# Side-chain replacements in a minibinder against a Methylorubrum response regulator

The chemical problem at this site is covering a helical face that mixes greasy side chains with acids, small hydroxyls and a histidine. A binder has to shield the hydrophobic surface without stranding polar groups away from water. The target was a response regulator transcription factor from Methylorubrum, possibly just one domain of it, and the binder was a 71-residue, three-helix miniprotein.

Target sequence: MPLFPSSLIYVVDDDPAVLHSTCFLFESAGHRAVAFASGEACLTAFPGPSPAVVLLDQIMPGLDGIEVFVRLRHLDPRVPVVLVTGHPNPSIRRRAHAAGIFLVEKPLALDDLSGLIAAGRNDRERLWSGEE

Starting binder: MSEKEELEKLIEELEEVLKKLLKKYGSPDSKKHYNLEMKEARKLLENSPDLEEVIELVRRAIERDKEYLKQ

Folding the sequences together gives this model.
């Protein structure tokens, strides 16, 4: 699959090394990445530019990933969110499934995420062009 | 120095800066993510049609990460 046109990606992770390497990965793929070191910081970006996807770490001090997701749904219900964990366990998988959030365990150079970015962008463009 | 040689040198510099971030802030789990993500980023950069654009992107990443280390 050739690279999609540039998309805006929000990356949320309290680990600065992972945050910077993930942002660099998506920039290397031709996207724009905005780094947030906490869920609270990410939430203050809304309302604002709508990202094609929010890559949201589950384990963070303060608000965890699922708590951030619930709040994001109230702020912008159309934004696709992917829950990311570097050390998944069955409990995290069950909670993500119950919350209805898509979970990824692998580093974020993911072919699946390219598909999610494209799907989210198409849905948002469709809704934006309507008078609803 | 060719653009390809320059890019290779800059990627090595970025890796050193990111290793410092990993040492200062990272966890054991961060090392696995860093290694996989950098391996994938290198593949994307090697296949890019515009070496000048890639060189600039890597230079900006180095500058951004060095600024973060100053904090």
């Amino acid at each position: 699959m050739p690279l999609f046109p540039s998309s805006l990606i929000y990356v949320v992770d309290d680990d600065p090394a992972v945050l910077h390497s993930t942002c660099f990965l998506f920039e290397s793929a031709g996207h724009r990445a905005v780094a947030f070191a906490s869920g609270e910081a990410c939430l203050t970006a809304f309302p604002g530019p709508s990202p094609a996807v929010v890559l949201l770490d589950q384990i963070m001090p303060g608000l965890d990933g699922i708590e951030v997701f619930v709040r994001l749904r109230h702020l912008d219900p159309r934004v696709p969110v992917v829950l990311v964990t570097g050390h998944p366990n069955p409990s995290i998988r069950r909670r993500a499934h119950a919350a209805g959030i898509f979970l990824v365990e692998k580093p974020l150079a993911l072919d699946d995420l390219s598909g999610l970015i494209a799907a989210g962008r198409n849905d948002r463009e469709r809704l934006w062009s309507g008078e609803e | 120095m060719s653009e390809k040689e320059e890019l290779e040198k800059l990627i090595e510099e970025l890796e050193e800066v990111l290793k410092k971030l990993l040492k200062k802030y990272g966890s054991p789990d961060s090392k696995k993510h860093y290694n996989l993500e950098m391996k994938e980023a290198r593949k994307l950069l090697e296949n890019s049609p515009d070496l000048e654009e890639v060189i600039e992107l890597v230079r900006r990443a180095i500058e951004r990460d060095k600024e973060y280390l100053k904090q």

Every structure and binding outcome here was computed, and none was measured.

At the start, binder helix 1 lay against target Pro16, Ala17 and His20. Helix 2 ran across target Val18, Ser21, Phe24, Leu25 and the loop residue Pro107, while helix 3 met Pro16, His20, Phe24, Glu27 and Ser28. Each variant was built on the running best and compared with it. All replacements were in the binder.

## Leu21Phe

The predicted interaction between the target and the Leu21Phe variant was essentially unaffected. Leu21, in helix 1, had rested on target Ala17, and the larger ring reached Pro16 as well. The extra reach brought no clear benefit, so the starting design remained the running best.

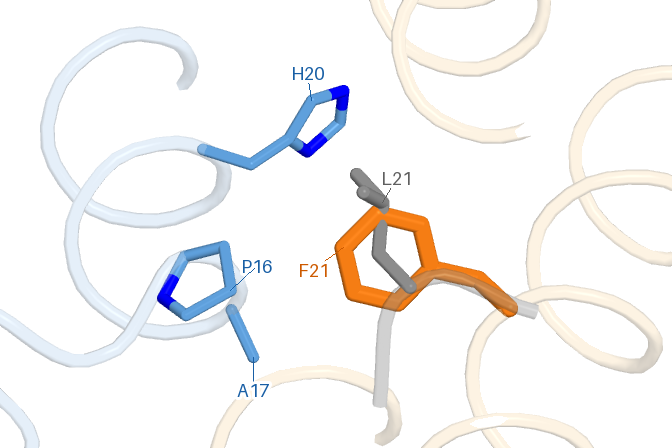
Leu21Phe beside target Pro16, Ala17 and His20, with the old side chain gray, the new one orange and target residues blue. The close-ups each come from a single predicted structure, whose polar contacts are dashed; the text counts only contacts that most of the models share.

## Glu37Asp + Leu45Ile

This pair severely compromised predicted affinity. In helix 2, Glu37 had lain against target Ser21, while Leu45 had no stable contact. The variant could not be placed reliably on the target. Aspartate shortens the reach and beta-branched isoleucine is less comfortable in a helix, so either could have been responsible.

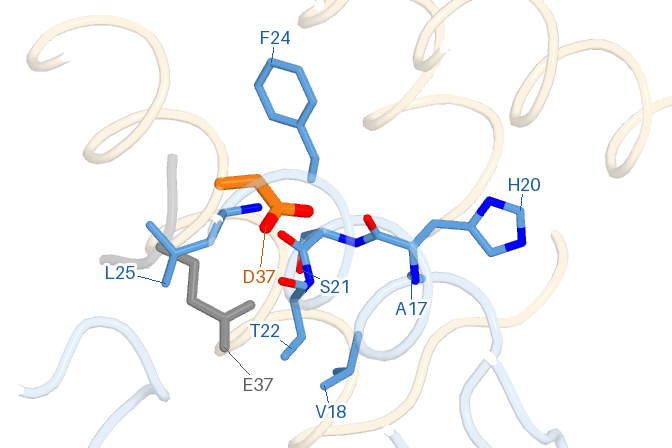
Glu37Asp overlaid on the earlier design's pose, near target Ser21, Phe24 and Leu25.

## Arg64Glu

If I had to sum up the prediction for Arg64Glu in a word, it'd be neutral. The reversal removed a salt bridge from helix 3 to target Glu27, while binder Leu36 picked up target Leu25. The bridge appeared dispensable, perhaps because water competes well for exposed charges. Arg64 was kept.

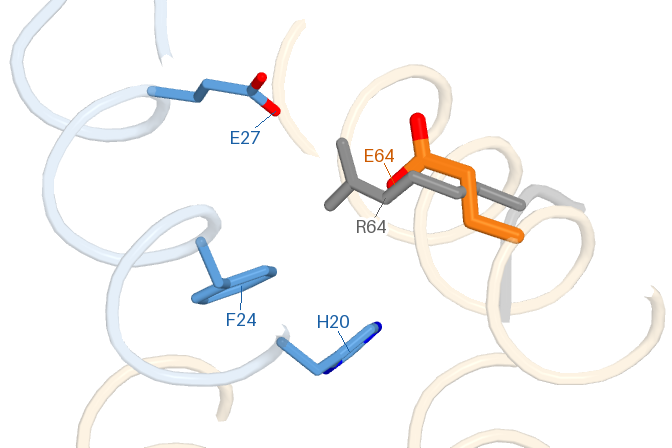
Arg64Glu with target His20, Phe24 and Glu27.

## Ser27Tyr + Met38Phe

Bearing Ser27Tyr + Met38Phe, the binder was predicted to bind less strongly. Ser27, in the loop before helix 2, had only grazed target Asp15, and Met38 in that helix had no regular partner. No dependable binding geometry emerged. The two rings might have crowded the loop or disturbed the bundle.

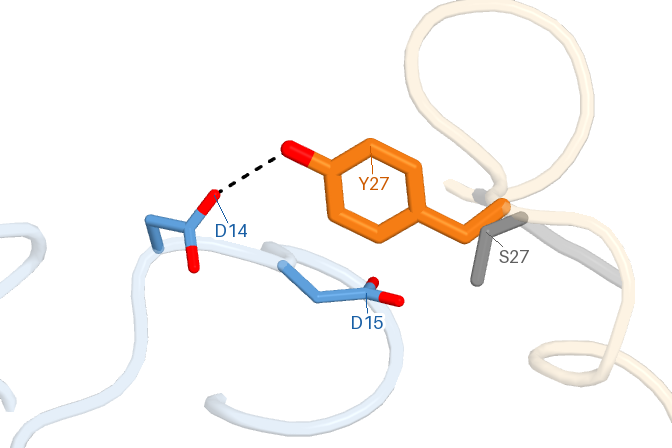
Ser27Tyr near target Asp14 and Asp15.

## Leu57Tyr

When Leu57Tyr was modeled, the complex was greatly destabilized. Leu57, in helix 3, had nestled against target Phe24, Glu27 and Ser28, and with tyrosine the docking became uncertain. This single replacement implicated the position directly. I suspect the space suited a compact aliphatic group better than a long, rigid phenol.

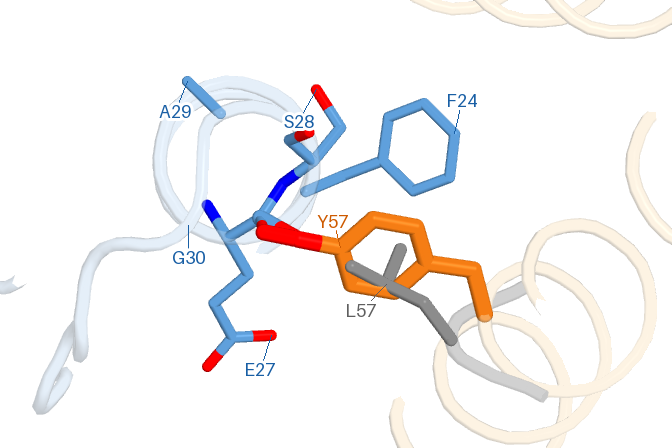
Leu57Tyr facing target Phe24, Glu27 and Ser28.

## Ser30Ala + Ala61Gly

The computed interaction with the target was about the same for this variant. Position 30, in helix 2, lost its hydrogen bond to target Asp15, and position 61, in helix 3, lost its contact with Phe24. Binder Arg60 gained a salt bridge to target Glu27, which may have compensated. The pair was not carried forward.

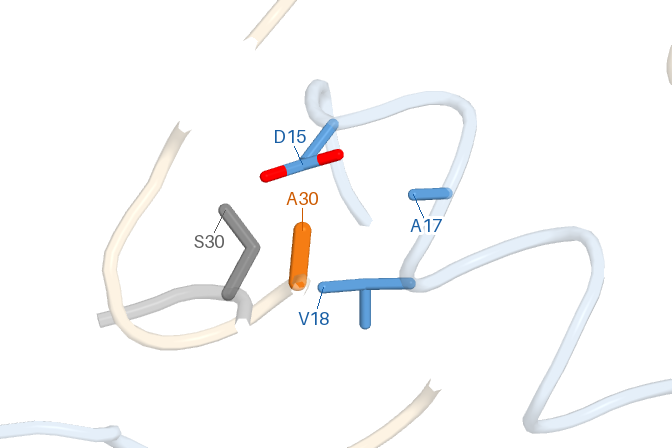
Ser30Ala beside target Asp15, Ala17 and Val18.

## Leu14Trp + Asp29Gln

These replacements compromised predicted affinity and left the binding mode unresolved. Leu14, in helix 1, had no persistent target contact, and Asp29, early in helix 2, had just brushed target His87. Those contacts explained little. Tryptophan may have strained the core, or the helix may have missed an acid near its positive N-terminal end.

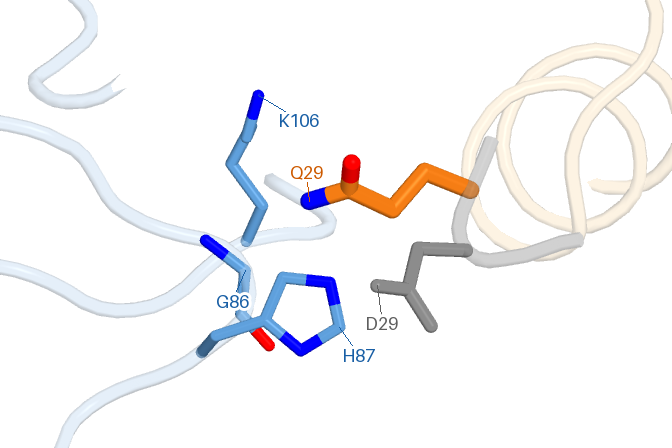
Asp29Gln near target Gly86, His87 and Lys106.

## Asp29His + Leu44Val

In a word, the prediction for Asp29His + Leu44Val was worse. Both helix 2 residues had been peripheral, Asp29 by target His87 and Leu44 by Ser28, yet the variant found no convincing placement. Losing the aspartate again accompanied a decline, although valine's poor helix propensity was also a plausible cause.

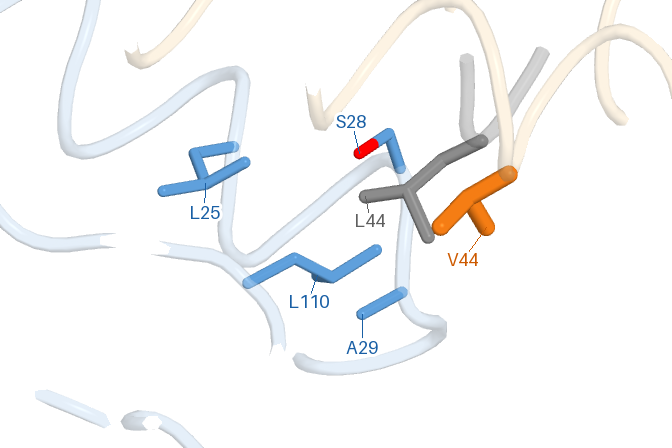
Leu44Val near target Leu25, Ser28 and Leu110.

## Met38Ser + Asp65Phe

Bearing this pair, the binder was expected to bind far less strongly, and its position was poorly defined. Asp65, in helix 3, had sat against target His20 and hydrogen-bonded to it, which phenylalanine's ring cannot do in the same way. Met38 lacked a lasting target contact, but shrinking it might have loosened the fold.

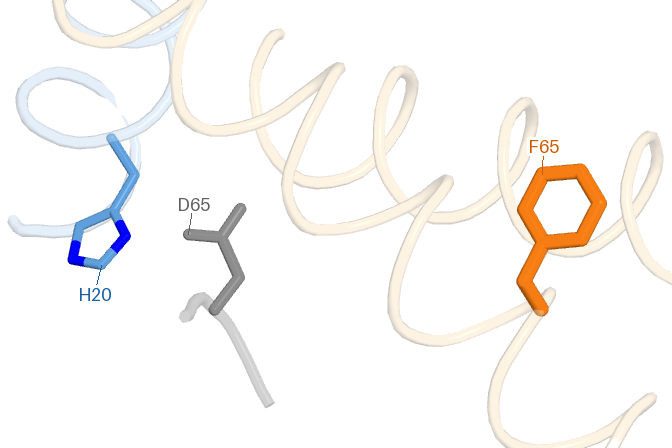
Asp65Phe overlaid on the earlier design's pose, beside target His20.

## Glu40Trp + Arg64Glu

When Glu40Trp + Arg64Glu was modeled, the complex was destabilized and had no trustworthy arrangement. Glu40, in helix 2, had leaned on target Leu25, and Arg64 had paired with Glu27. Since Arg64Glu alone had been neutral, suspicion fell mainly on the tryptophan, which may have been too bulky there.

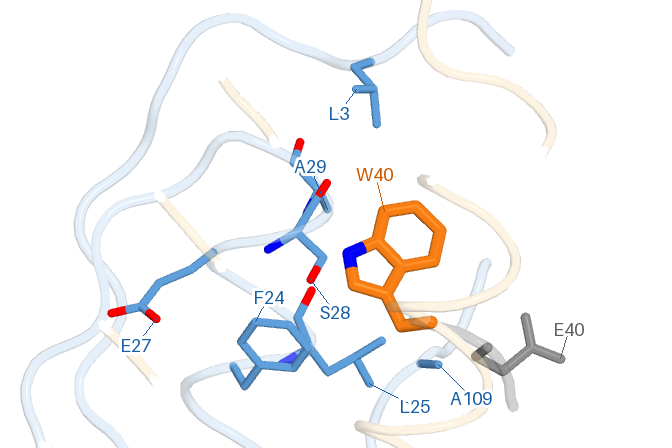
Glu40Trp overlaid on the earlier design's pose, near target Phe24, Leu25 and Ser28.

## Leu45Met

The predicted interaction was practically unaffected by Leu45Met. Neither side chain engaged the target from this helix 2 position. Binder Glu40 newly reached target Leu110 and binder Arg64 reached His20, without evident benefit, and the starting design remained the running best.

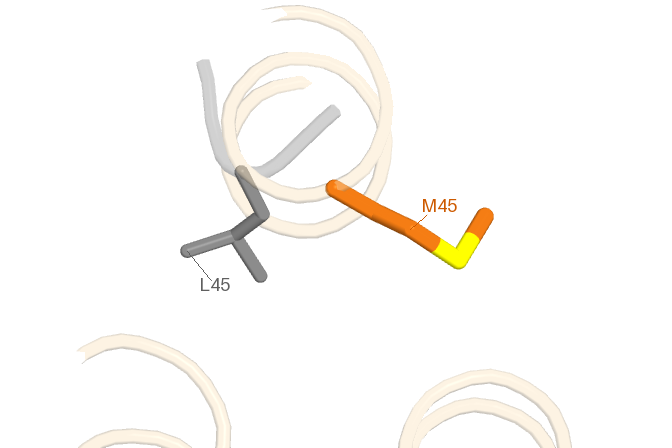
Leu45Met, with the old binder overlaid on the new pose and no target residue close enough to draw.

## Ala41Asp + Tyr68His

This pair sharply compromised predicted affinity, leaving no credible docked structure. Ala41, in helix 2, had faced target Phe24, and Tyr68, in helix 3, had covered Pro16. Burying a carboxylate against a phenyl ring costs hydration, so I suspect Asp41, though neither replacement was tested alone.

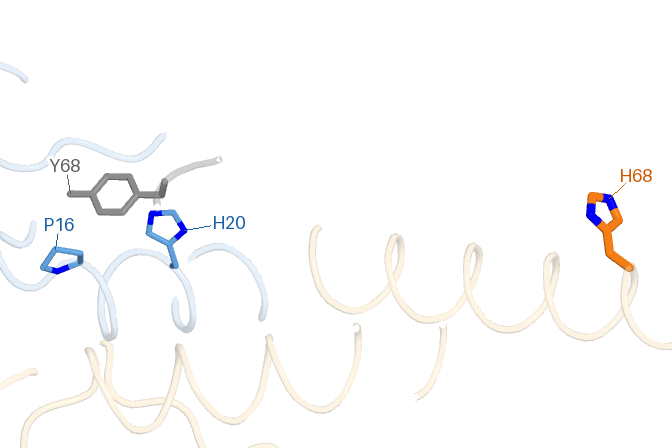
Tyr68His overlaid on the earlier design's pose, near target Pro16 and His20.

## Glu53Gln

My one-word summary of the prediction for Glu53Gln would be better. Neither residue at this helix 3 position held a target contact, so contacts did not explain the gain. Removing a charge may have eased repulsion from the acidic target or neighboring binder glutamates. This variant became the running best.

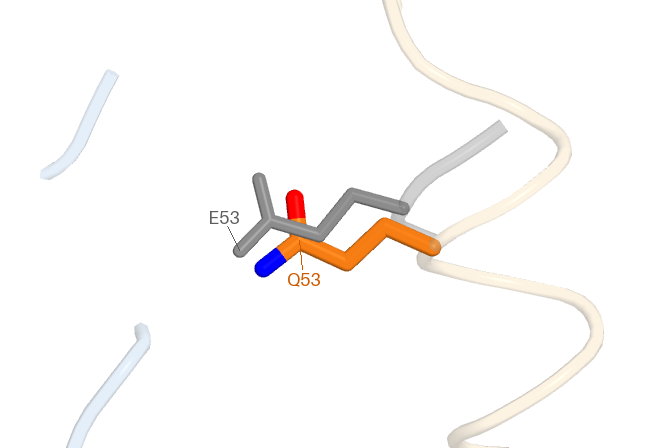
Glu53Gln, with no target residue close enough to draw.

## Glu40Arg + Leu57Met

Bearing Glu40Arg + Leu57Met, the binder was predicted to bind much less strongly and could not be positioned with confidence. In the running best, Glu40 lay across target Phe24 and Leu25 and hydrogen-bonded to Ser28, while Leu57 also met Phe24 and Ser28. Arginine cannot accept that bond, and methionine has a different shape, so either could have upset this shared patch.

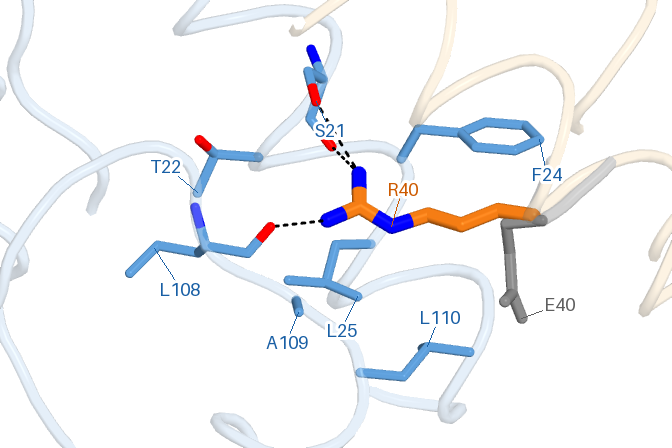
Glu40Arg near target Phe24, Leu25 and Leu108.

## His33Tyr + Tyr68Glu

When His33Tyr + Tyr68Glu was modeled, the complex was greatly stabilized. His33, in helix 2, had contacted target Val18, Ser21, Lys106 and Pro107. Tyrosine kept those, added Leu25 and hydrogen-bonded to the backbone of Leu108, plausibly because its longer ring carried a hydroxyl across to the loop. Glu68 retained the old tyrosine's contacts with target Pro16 and His20.

Elsewhere, binder Glu37 gained a hydrogen bond to target Ser21 and binder Leu36 reached Leu25. Binder Ser30 lost its bond to Asp15, Leu21 left Pro16, and Val58 left Phe24. The contacts pointed toward Tyr33, but its contribution was not isolated. Both replacements joined the running best.

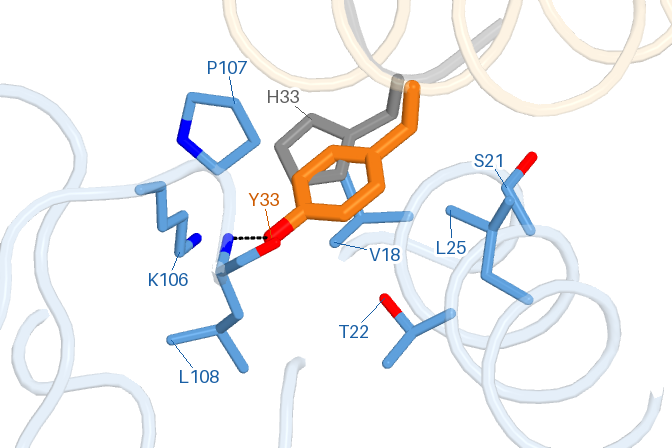
His33Tyr among target Val18, Ser21, Leu25, Lys106, Pro107 and Leu108.

## Ser30Ala + Asn47Glu

The predicted interaction benefited from Ser30Ala + Asn47Glu. Ser30 now only skimmed target Asp15, Ala17 and Val18, as did alanine, and position 47 stayed clear of the target. Contacts offered no explanation, but both new residues favor helices and may have steadied helix 2. Unlike in the earlier Ser30Ala variant, there was no hydrogen bond to lose. This became the running best.

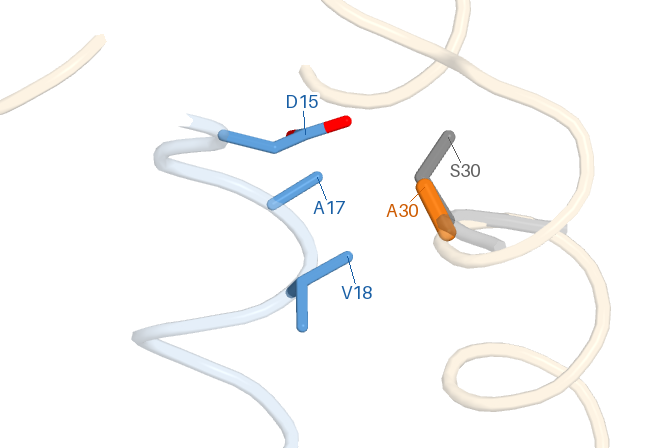
Ser30Ala with target Asp15, Ala17 and Val18.

## Glu40Asn + Leu57Thr

This pair heavily compromised predicted affinity. Asn40 kept target Leu25 and the hydrogen bond to Ser28 but no longer reached Phe24. Thr57 touched the same target residues as leucine, while binder Leu36 lost Leu25 and Val58 regained Phe24. The shorter side chains probably covered the hydrophobic patch less well, and the pair was dropped.

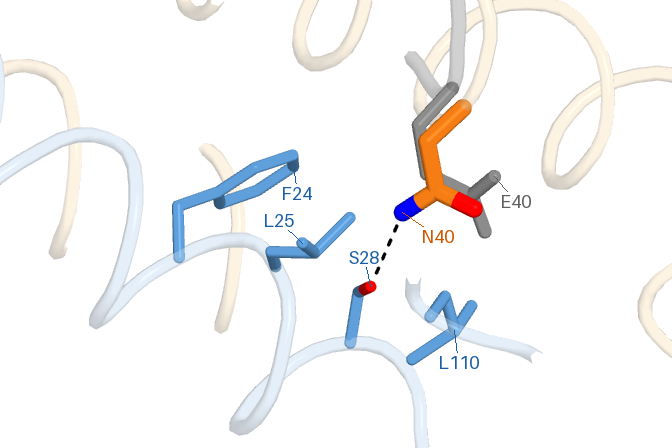
Glu40Asn beside target Phe24, Leu25 and Ser28.

## The overall best design

The best design carried Ser30Ala + His33Tyr + Asn47Glu + Glu53Gln + Tyr68Glu. It was predicted to bind far better than the start, with a confidently modeled interface.

Final binder: MSEKEELEKLIEELEEVLKKLLKKYGSPDAKKYYNLEMKEARKLLEESPDLEQVIELVRRAIERDKEELKQ

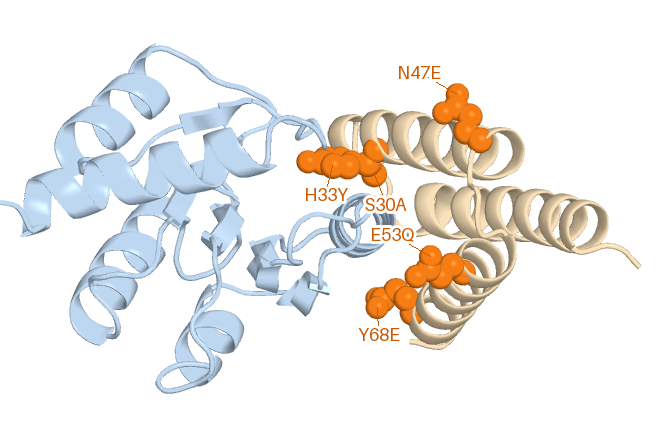
The final complex, with the target pale blue, the binder pale orange and side chains that differ from the start as orange spheres.

## What this target wants from a binder

The predictions favored close coverage of target Phe24 and Leu25, using binder Leu57, small nonpolar Ala41, Leu36 and the aliphatic stem of Glu40. They also favored a design with tyrosine at binder position 33, spanning the target's helix and loop and bonding to the Leu108 backbone.

Around that center, the best model placed hydrogen-bond partners from binder to target: Glu37 to Ser21, Glu40 to Ser28, Asp65 to His20 and Ser27 to Asp15. Binder Asp29 paired with target Lys106, and Arg60 and Arg64 with Glu27, although the Arg64 bridge had seemed optional. Binder positions 21, 45 and 61 each tolerated a modest change.

The predictions argued against tyrosine at binder position 57. From paired replacements, they more tentatively discouraged other changes at 57 or 40, a charge at 41, a shorter acid at 37, and losing the aspartates at 29 or 65.